Reading a nanobody interface with a Variovorax protein

The target is a DUF3297 domain-containing protein from Variovorax, and the binder is a nanobody of 118 residues, numbered sequentially rather than by an antibody scheme.

Target sequence: MTEANPIPPLPDHLSIDPRSPHYLAGVFEHDIGIRFNDKERGDVEEYCISEGWIKVPAGKTLDRKGKPLLIKLKGKVEAFYR

Starting nanobody: QVKLEESGGGLVQAGGSLRLSCAASGRTSGIRSMGWFRQTPGKERELVAAITSYGGYTHYADSVKGRFTISRDNAKSTVYLQMNSLKPEDTAVYYCAALGRGFFFSYWGPGTQVTVSS

Co-folded model of the target and the binder:
């Protein structure tokens, strides 16, 4: 068995939140881009390609603990390695 | 621009402890997660632990669960890795990394050597 693994395929559903079942640690060391409705976004915290949505911070709105509120935006989602 | 600087590495005997620190400076407001990777010669880097900037949620590699603890200073852009019950297989260069825009760790420190003797 080799110790080196190929770059994993990007999942349909991915989150940067370690509590999420969609957190996949191995992908985050690779340069990943997200396009939403054909425009790249750098603020995406979760995406699902098949369901067609992303979760992003809701502007400058914060909860009582200083955490940004996330909103779900529906649209065309692409994820890719650069 | 973000700069990461590690400290706290060194030589320690098996069963011992070390605490790594990583200070982030520059335009740190865009950092969404910070973490620690390690690398031994001839192998790919592996994620050891990560902590989110909001909520402080943590992730650990299976090989370090129960032995290593990642934490952050709420008042500063600084993260720590408390490494307990160290084993020779923990010997590696440990890199601090920060997740900025996108879904990847785009900022990296120069690394600090941790050597665990048997």
């Amino acid at each position: 068995m080799t110790e080196a693994n190929p770059i994993p395929p990007l999942p349909d559903h991915l989150s940067i939140d370690p509590r999420s079942p969609h957190y996949l640690a191995g992908v985050f060391e690779h340069d990943i881009g997200i396009r939403f409705n054909d425009k790249e976004r750098g603020d995406v915290e979760e995406y699902c390609i098949s369901e067609g949505w992303i979760k992003v911070p809701a502007g400058k709105t914060l909860d009582r603990k200083g955490k940004p509120l996330l909103i779900k935006l529906k649209g065309k989602v692409e994820a890719f390695y650069r | 621009q973000v700069k990461l600087e590690e400290s706290g590495g060194g030589l320690v005997q098996a069963g011992g402890s070390l605490r790594l620190s990583c200070a982030a400076s520059g335009r740190t407001s865009g950092i969404r997660s910070m973490g620690w990777f390690r690398q031994t010669p001839g192998k790919e880097r592996e994620l050891v632990a990560a902590i989110t900037s909001y909520g402080g949620y943590t992730h650990y590699a299976d090989s370090v669960k129960g032995r290593f603890t990642i934490s952050r200073d709420n008042a500063k852009s600084t993260v720590y890795l408390q490494m307990n019950s160290l084993k020779p297989e923990d010997t590696a260069v440990y890199y601090c990394a920060a997740l900025g825009r996108g879904f990847f760790f785009s900022y990296w420190g120069p690394g600090t050597q941790v050597t665990v003797s048997s």

The target site includes a loop bearing Ile16, Pro18 and Arg19, a stretch from Phe28 to Ile34, another from Gly42 to Tyr47, and a loop bearing Lys67 and Pro68. All structures and binding effects here are computed, not measured, and may be mistaken. Each variant makes replacements in the incumbent, the best nanobody so far.

Problem: CDR3 Phe103 lies among target Leu14, Ile16, Ile32, Ile34, Val44 and their neighbours, while Phe105 touches target Phe28. True or false: p.Phe103Leu + p.Phe105Leu changes predicted binding very little.

Solution: False; predicted binding deteriorates, and the starting design stays. No reliable pose emerges. Leucine keeps the hydrophobic character with less surface, but the loss cannot be assigned to either position.

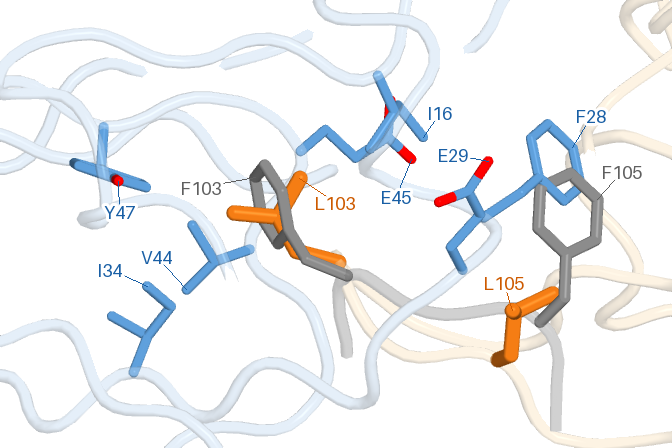
Replacements p.Phe103Leu + p.Phe105Leu near target Ile16, Phe28 and Val44, with old side chains gray, new ones orange and target residues blue. Here and below, any dashes link polar atoms that lie close in one sampled model; the text follows the consensus of the predictions, so the two can differ.

Problem: CDR2 Gly55 has no steady partner, and CDR3 Phe104 rests on target His30 and Asp31. Following p.Gly55Asp + p.Phe104Asn, how does modelled binding compare with the incumbent's?

Solution: It is better, and both replacements carry forward. Asp55 forms a salt bridge with target Arg19. Asn104 touches target Asp31 and hydrogen-bonds to the Ile32 backbone, although Phe105 loses target Phe28. Both new residues find polar partners, so either may supply the gain.

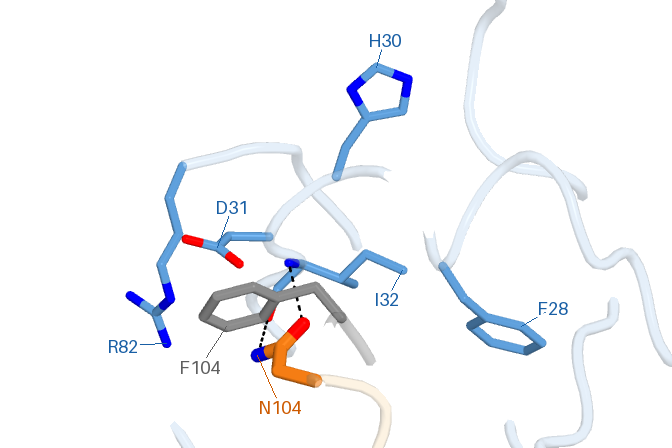
Replacement p.Phe104Asn near target His30, Asp31 and Ile32.

Problem: Asn104 contacts target Asp31 and the Ile32 backbone. Classify p.Asn104Leu as affinity-enhancing, affinity-reducing or neutral in the prediction.

Solution: Affinity-reducing, as predicted, so Asn104 stays. Leucine still touches target Asp31 but loses the backbone hydrogen bond. The two side chains are similar in size, which suggests that the amide matters.

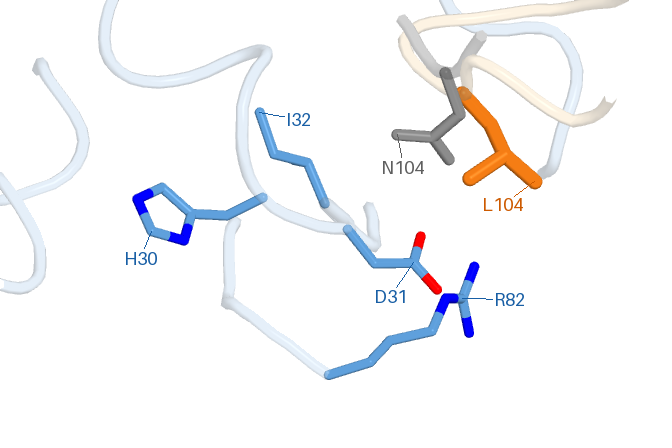
Replacement p.Asn104Leu near target Asp31 and Ile32.

Problem: CDR2 Tyr54 leans on target Gly66 and Lys67, while CDR3 Arg101 grazes target Gly42 and Asp43. True or false: p.Tyr54Gln + p.Arg101Glu leaves predicted binding about the same.

Solution: False; predicted binding deteriorates sharply, with no dependable pose, and the incumbent stands. Losing the ring or placing an acid near target Asp43 could be responsible.

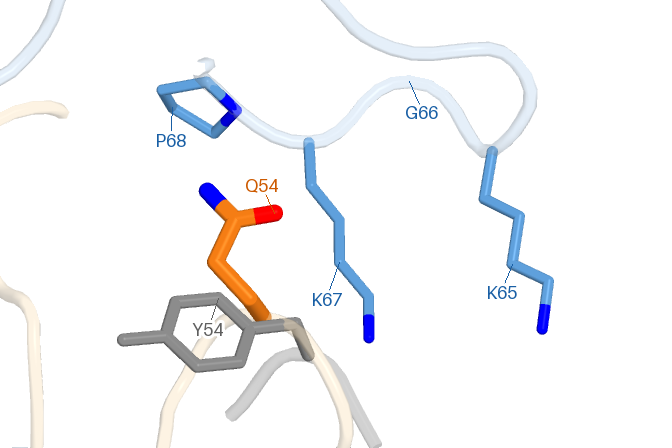
Replacement p.Tyr54Gln near target Gly66, Lys67 and Pro68.

Problem: CDR1 Ser33 makes no lasting target contact. Following p.Ser33Gln, how is the nanobody expected to bind relative to the incumbent?

Solution: It is expected to bind better and becomes the incumbent. Gln33 hydrogen-bonds to the target's Ile16 backbone and Tyr23, and rests against Pro18. The longer side chain apparently reaches partners that serine cannot.

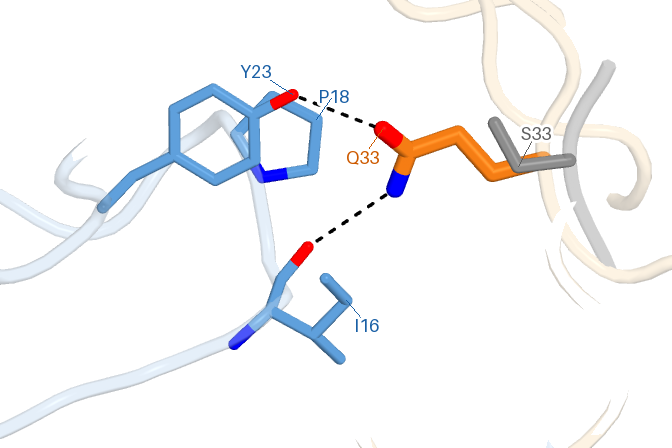
Replacement p.Ser33Gln near target Ile16, Pro18 and Tyr23.

Problem: Tyr54 now lies against target Lys67 and Pro68. Does the prediction classify p.Tyr54Glu as affinity-enhancing, affinity-reducing or neutral?

Solution: Predicted affinity falls, and Tyr54 stays. Glutamate only brushes target Gly66 and forms no salt bridge with the lysine. This loop seems to favor a flat packing surface over an opposite charge.

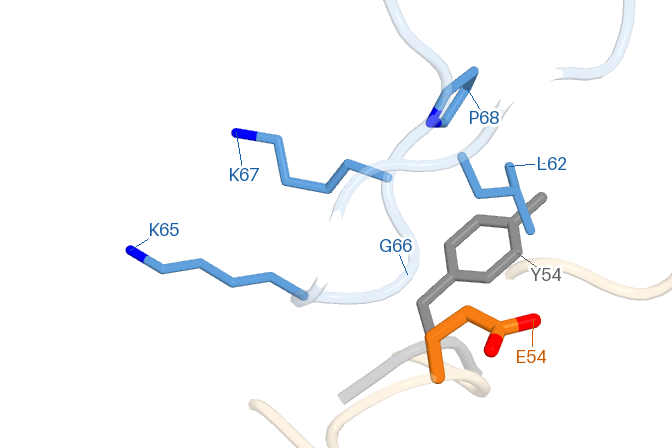
Replacement p.Tyr54Glu near target Gly66, Lys67 and Pro68.

Problem: CDR1 Arg32 pairs with target Glu45, and CDR2 Tyr57 covers target Pro18 and Arg19. CDR3 Gly102 bonds backbone to backbone with target Gly42, and Phe105 again touches target Phe28. True or false: p.Arg32His + p.Tyr57Met + p.Gly102Tyr + p.Phe105Thr hardly alters computed binding.

Solution: False; computed binding is far worse, and nothing is kept. Without a credible pose, a lost salt bridge, lost rings and crowding at position 102 all remain possible causes.

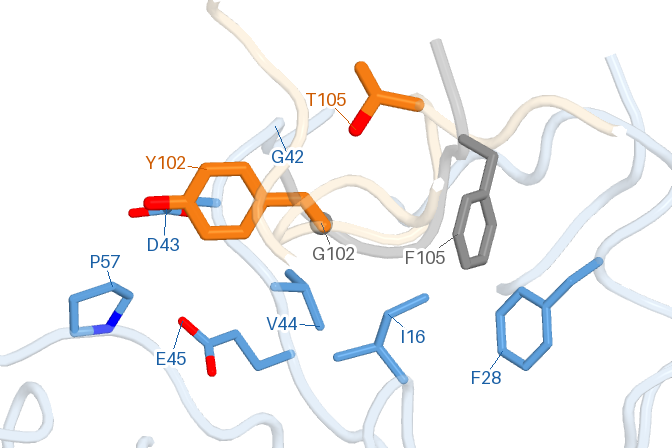
Replacements p.Gly102Tyr + p.Phe105Thr near target Phe28, Gly42 and Val44.

Problem: Arg32 and Tyr57 hold those same contacts, Gln33 bonds to target Ile16 and Tyr23, and Asn104 to target Asp31 and Ile32. Following p.Arg32Lys + p.Gln33Asn + p.Tyr57Asn + p.Asn104Arg, how does predicted binding compare?

Solution: It is much worse, the pose is uncertain, and the incumbent remains. Even chemically similar replacements alter reach, which may break several polar contacts together.

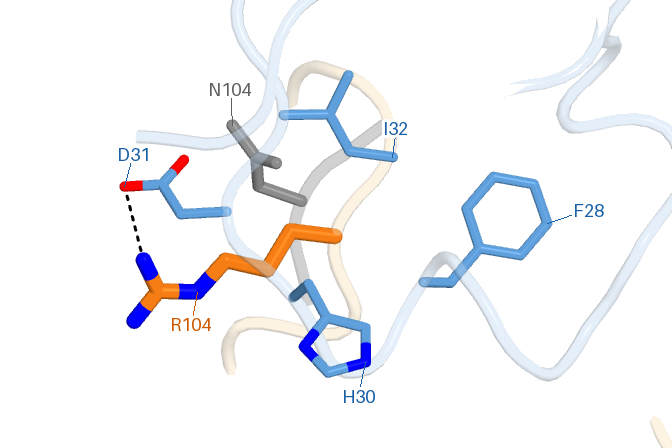
Replacement p.Asn104Arg near target His30, Asp31 and Ile32.

Problem: Phe103 occupies the hydrophobic pocket lined by target Leu14, Ile16, Ile32, Ile34 and Val44. Classify the predicted effect of p.Phe103Gly on affinity: enhancing, reducing or neutral.

Solution: Strongly affinity-reducing in the model, so Phe103 stays. No convincing pose is found. Glycine offers the pocket no side chain at all and may also loosen the loop.

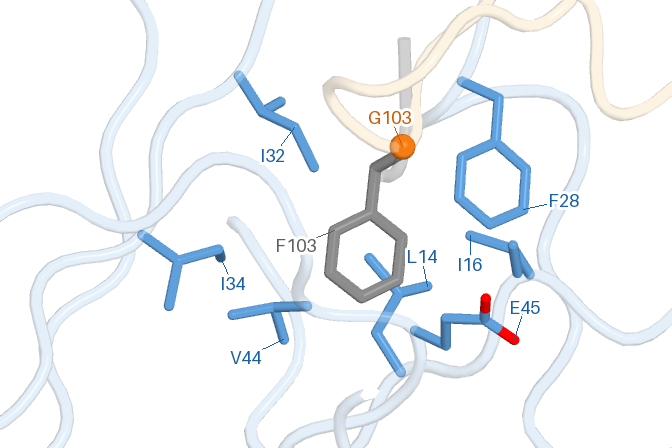
Replacement p.Phe103Gly near target Leu14, Ile16, Ile34 and Val44.

Problem: Tyr54 touches target Lys67 and Pro68, Tyr57 touches target Pro18 and Arg19, CDR3 Leu99 touches target Ile16, and Phe103 fills the pocket. True or false: p.Tyr54Phe + p.Tyr57Ala + p.Leu99Val + p.Phe103Thr has little effect on predicted binding.

Solution: False; predicted binding improves, and all four carry forward. Phe54 and Ala57 keep their predecessors' partners, while Val99 only skims target Ile16. Thr103 gives up much of the pocket but touches target Ile16 and Glu45 and gains a backbone hydrogen bond with Val44. That bond may help, though the contacts do not fully explain the gain.

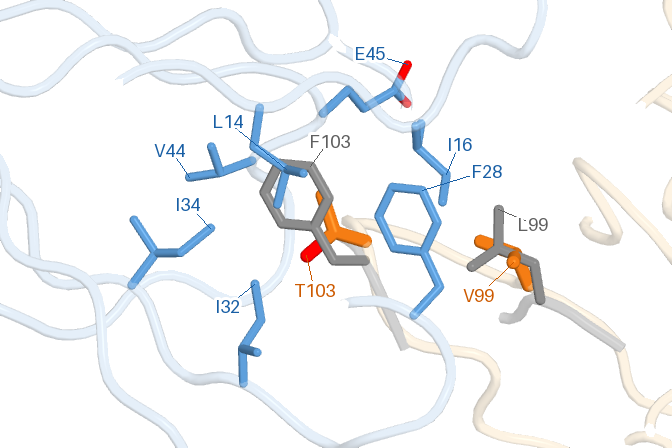
Replacements p.Phe103Thr + p.Leu99Val near target Ile16, Val44 and Glu45.

Problem: Phe54 spans target Gly66 to Pro68, and Asp55 pairs with target Arg19. Following p.Phe54Ile + p.Asp55Gly, how does modelled binding compare with the incumbent's?

Solution: It is far worse, with no trustworthy pose, and both replacements are dropped. Removing the ring and the charge together plausibly weakens CDR2's hold on two target loops.

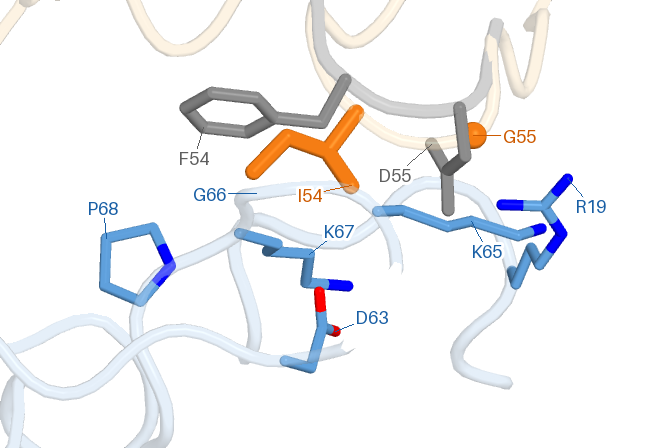
Replacements p.Phe54Ile + p.Asp55Gly, laid onto the earlier design's pose, near target Arg19, Lys67 and Pro68.

Problem: Gly102 sits in light contact with target Ile16 and the stretch from Gly42 to Glu45. Is p.Gly102Thr predicted to be affinity-enhancing, affinity-reducing or neutral?

Solution: Strongly affinity-reducing in the prediction, so glycine stays. Threonine grazes only target Gly42 and Asp43. Thr103 loses target Glu45, and Gln33 loses its bond to target Tyr23. A branched side chain probably disturbs a close backbone fit.

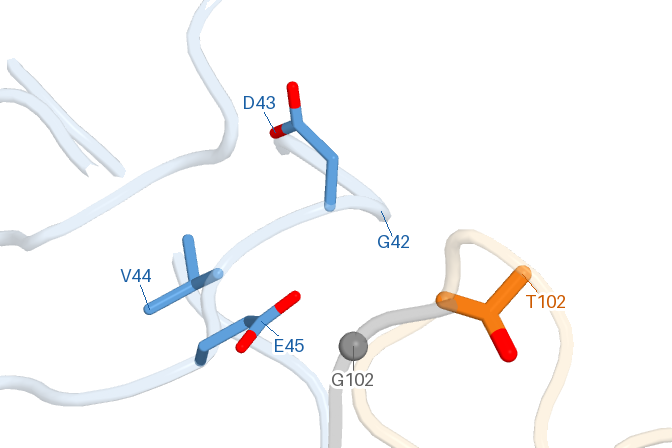
Replacement p.Gly102Thr near target Gly42, Asp43, Val44 and Glu45.

Problem: CDR2 Thr58 just reaches target Pro18, while Thr103 contacts target Ile16, Val44 and Glu45. True or false: p.Thr58Glu + p.Thr103Ala changes computed binding very little.

Solution: False; computed binding drops steeply, no firm pose results, and the incumbent holds. Alanine may be too small for the pocket, echoing glycine, but the new charge at 58 could contribute.

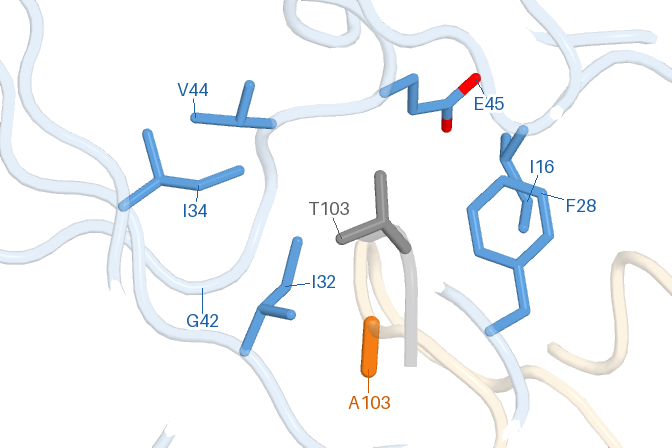
Replacement p.Thr103Ala, laid onto the earlier design's pose, near target Ile16, Val44 and Glu45.

Problem: Asp55 pairs with target Arg19, Val99 skims target Ile16, Gly102 lies along target Gly42 to Glu45, and Phe105 meets target Phe28. Following p.Asp55Tyr + p.Val99Ile + p.Gly102Asp + p.Phe105Trp, how does predicted binding compare?

Solution: It is much worse, with an unresolved pose, and nothing carries forward. The variant removes the salt bridge and puts an acid beside target Asp43 and Glu45, though no single cause is isolated.

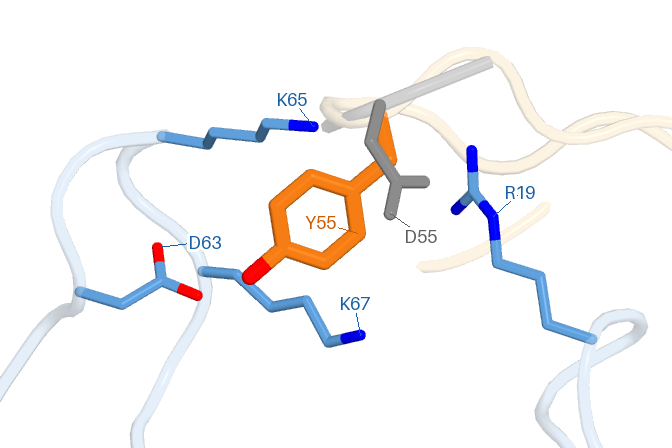
Replacement p.Asp55Tyr, laid onto the earlier design's pose, near target Arg19 and Lys67.

Problem: Phe54 still covers target Gly66 to Pro68, with Asp55 bridging to target Arg19. Classify p.Phe54Trp + p.Asp55Ser by predicted affinity: enhancing, reducing or neutral.

Solution: Predicted affinity is reduced, and the incumbent stays. Tryptophan keeps only target Lys67, and serine finds no steady partner. A larger ring apparently does not make up for the missing salt bridge, and may itself fit less well.

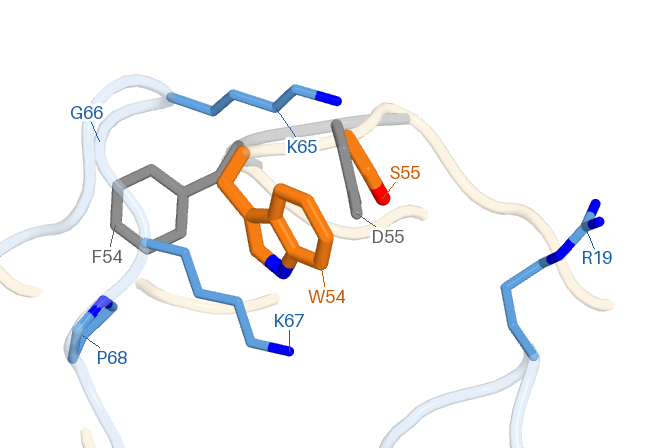
Replacements p.Phe54Trp + p.Asp55Ser near target Arg19, Lys67 and Pro68.

Problem: Phe54 rests on that same loop, and Thr103 touches target Ile16 and Glu45 while bonding to the Val44 backbone. True or false: p.Phe54Tyr + p.Thr103Leu barely changes modelled binding.

Solution: False; modelled binding improves, and both are adopted. Tyr54 lies on target Lys67 and Pro68. Leu103 keeps the backbone bond and extends to target Leu14, Ile32, Ile34 and Tyr47. Refilling the pocket is the likelier explanation, though it is not tested alone. Leucine can evidently fit here, so the first variant's loss may reflect Leu105 or different surroundings.

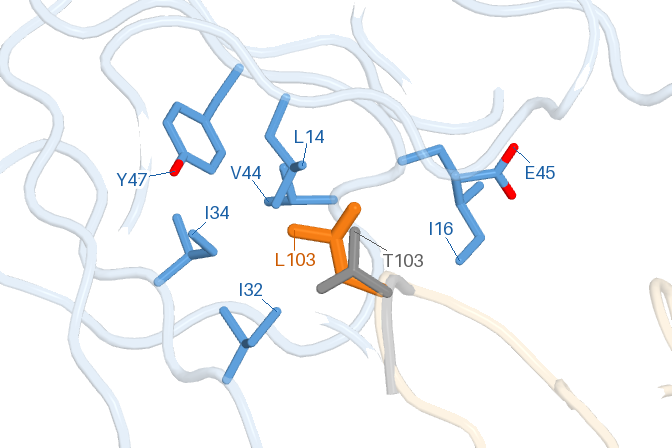
Replacement p.Thr103Leu near target Leu14, Ile16, Ile32, Ile34 and Val44.

Problem: Asn104 nestles against target Asp31 and Ile32, bonding to the latter's backbone. Following p.Asn104Arg, how is the nanobody expected to compare with the incumbent?

Solution: It is expected to bind worse, so Asn104 stays. Arginine touches target Asp31 without forming a salt bridge, loses the backbone bond and approaches target Arg82. The lost bond and like-charge repulsion probably both count against it.

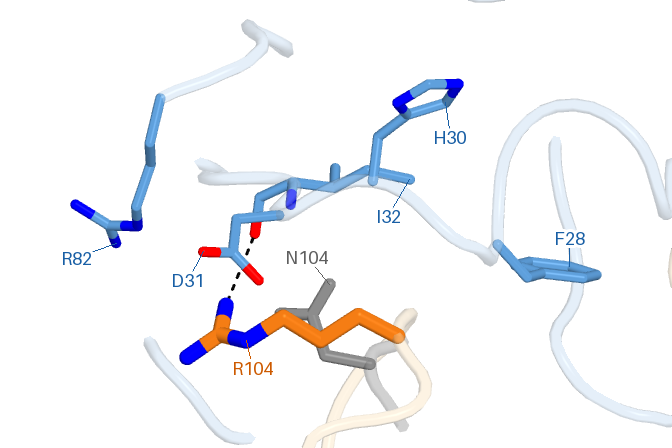
Replacement p.Asn104Arg near target Asp31, Ile32 and Arg82.

Problem: CDR2 His59 touches target Tyr23 and Ala25, Val99 meets target Ile16, Arg101 brushes target Gly42 and Asp43, and Leu103 fills the pocket. Classify the predicted effect of p.His59Gln + p.Val99Glu + p.Arg101Pro + p.Leu103Met as affinity-enhancing, affinity-reducing or neutral.

Solution: Strongly affinity-reducing as computed, with no reliable pose, and the incumbent stands. A charge against target Ile16 and a proline constraining CDR3 are plausible but unseparated causes.

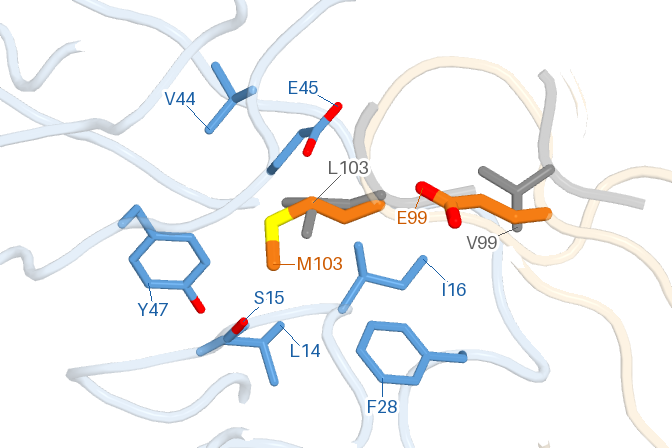
Replacements p.Leu103Met + p.Val99Glu near target Leu14, Ile16 and Val44.

The best design overall carries p.Ser33Gln + p.Gly55Asp + p.Tyr57Ala + p.Leu99Val + p.Phe103Leu + p.Phe104Asn. It is predicted to bind far better than the start, with a confidently modelled interface.

Final nanobody: QVKLEESGGGLVQAGGSLRLSCAASGRTSGIRQMGWFRQTPGKERELVAAITSYDGATHYADSVKGRFTISRDNAKSTVYLQMNSLKPEDTAVYYCAAVGRGLNFSYWGPGTQVTVSS

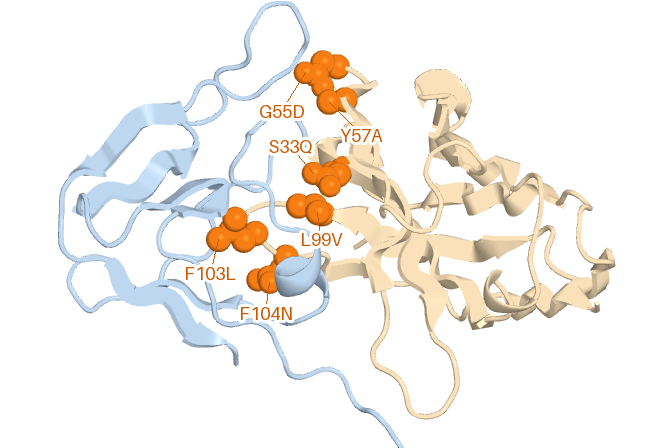
The final complex, with the target pale blue, the binder pale orange and side chains that differ from the start as orange spheres.

The predictions favor a hydrophobic side chain such as leucine at binder position 103, seated among target Leu14, Ile16, Ile32, Ile34 and Val44, with a backbone bond to Val44. Threonine is tolerated there. On either side, they favor glycine at 102 and asparagine at 104, which bonds to the target's Ile32 backbone. Elsewhere they favor Gln33 reaching target Ile16 and Tyr23, Asp55 pairing with target Arg19, and tyrosine or phenylalanine at 54 against target Lys67 and Pro68. Binder Arg32, His59 and Phe105 also hold contacts, though none is tested alone. The predictions argue against glycine at 103, added bulk at 102, leucine or arginine at 104, glutamate at 54, and combinations that give up the salt bridge to target Arg19.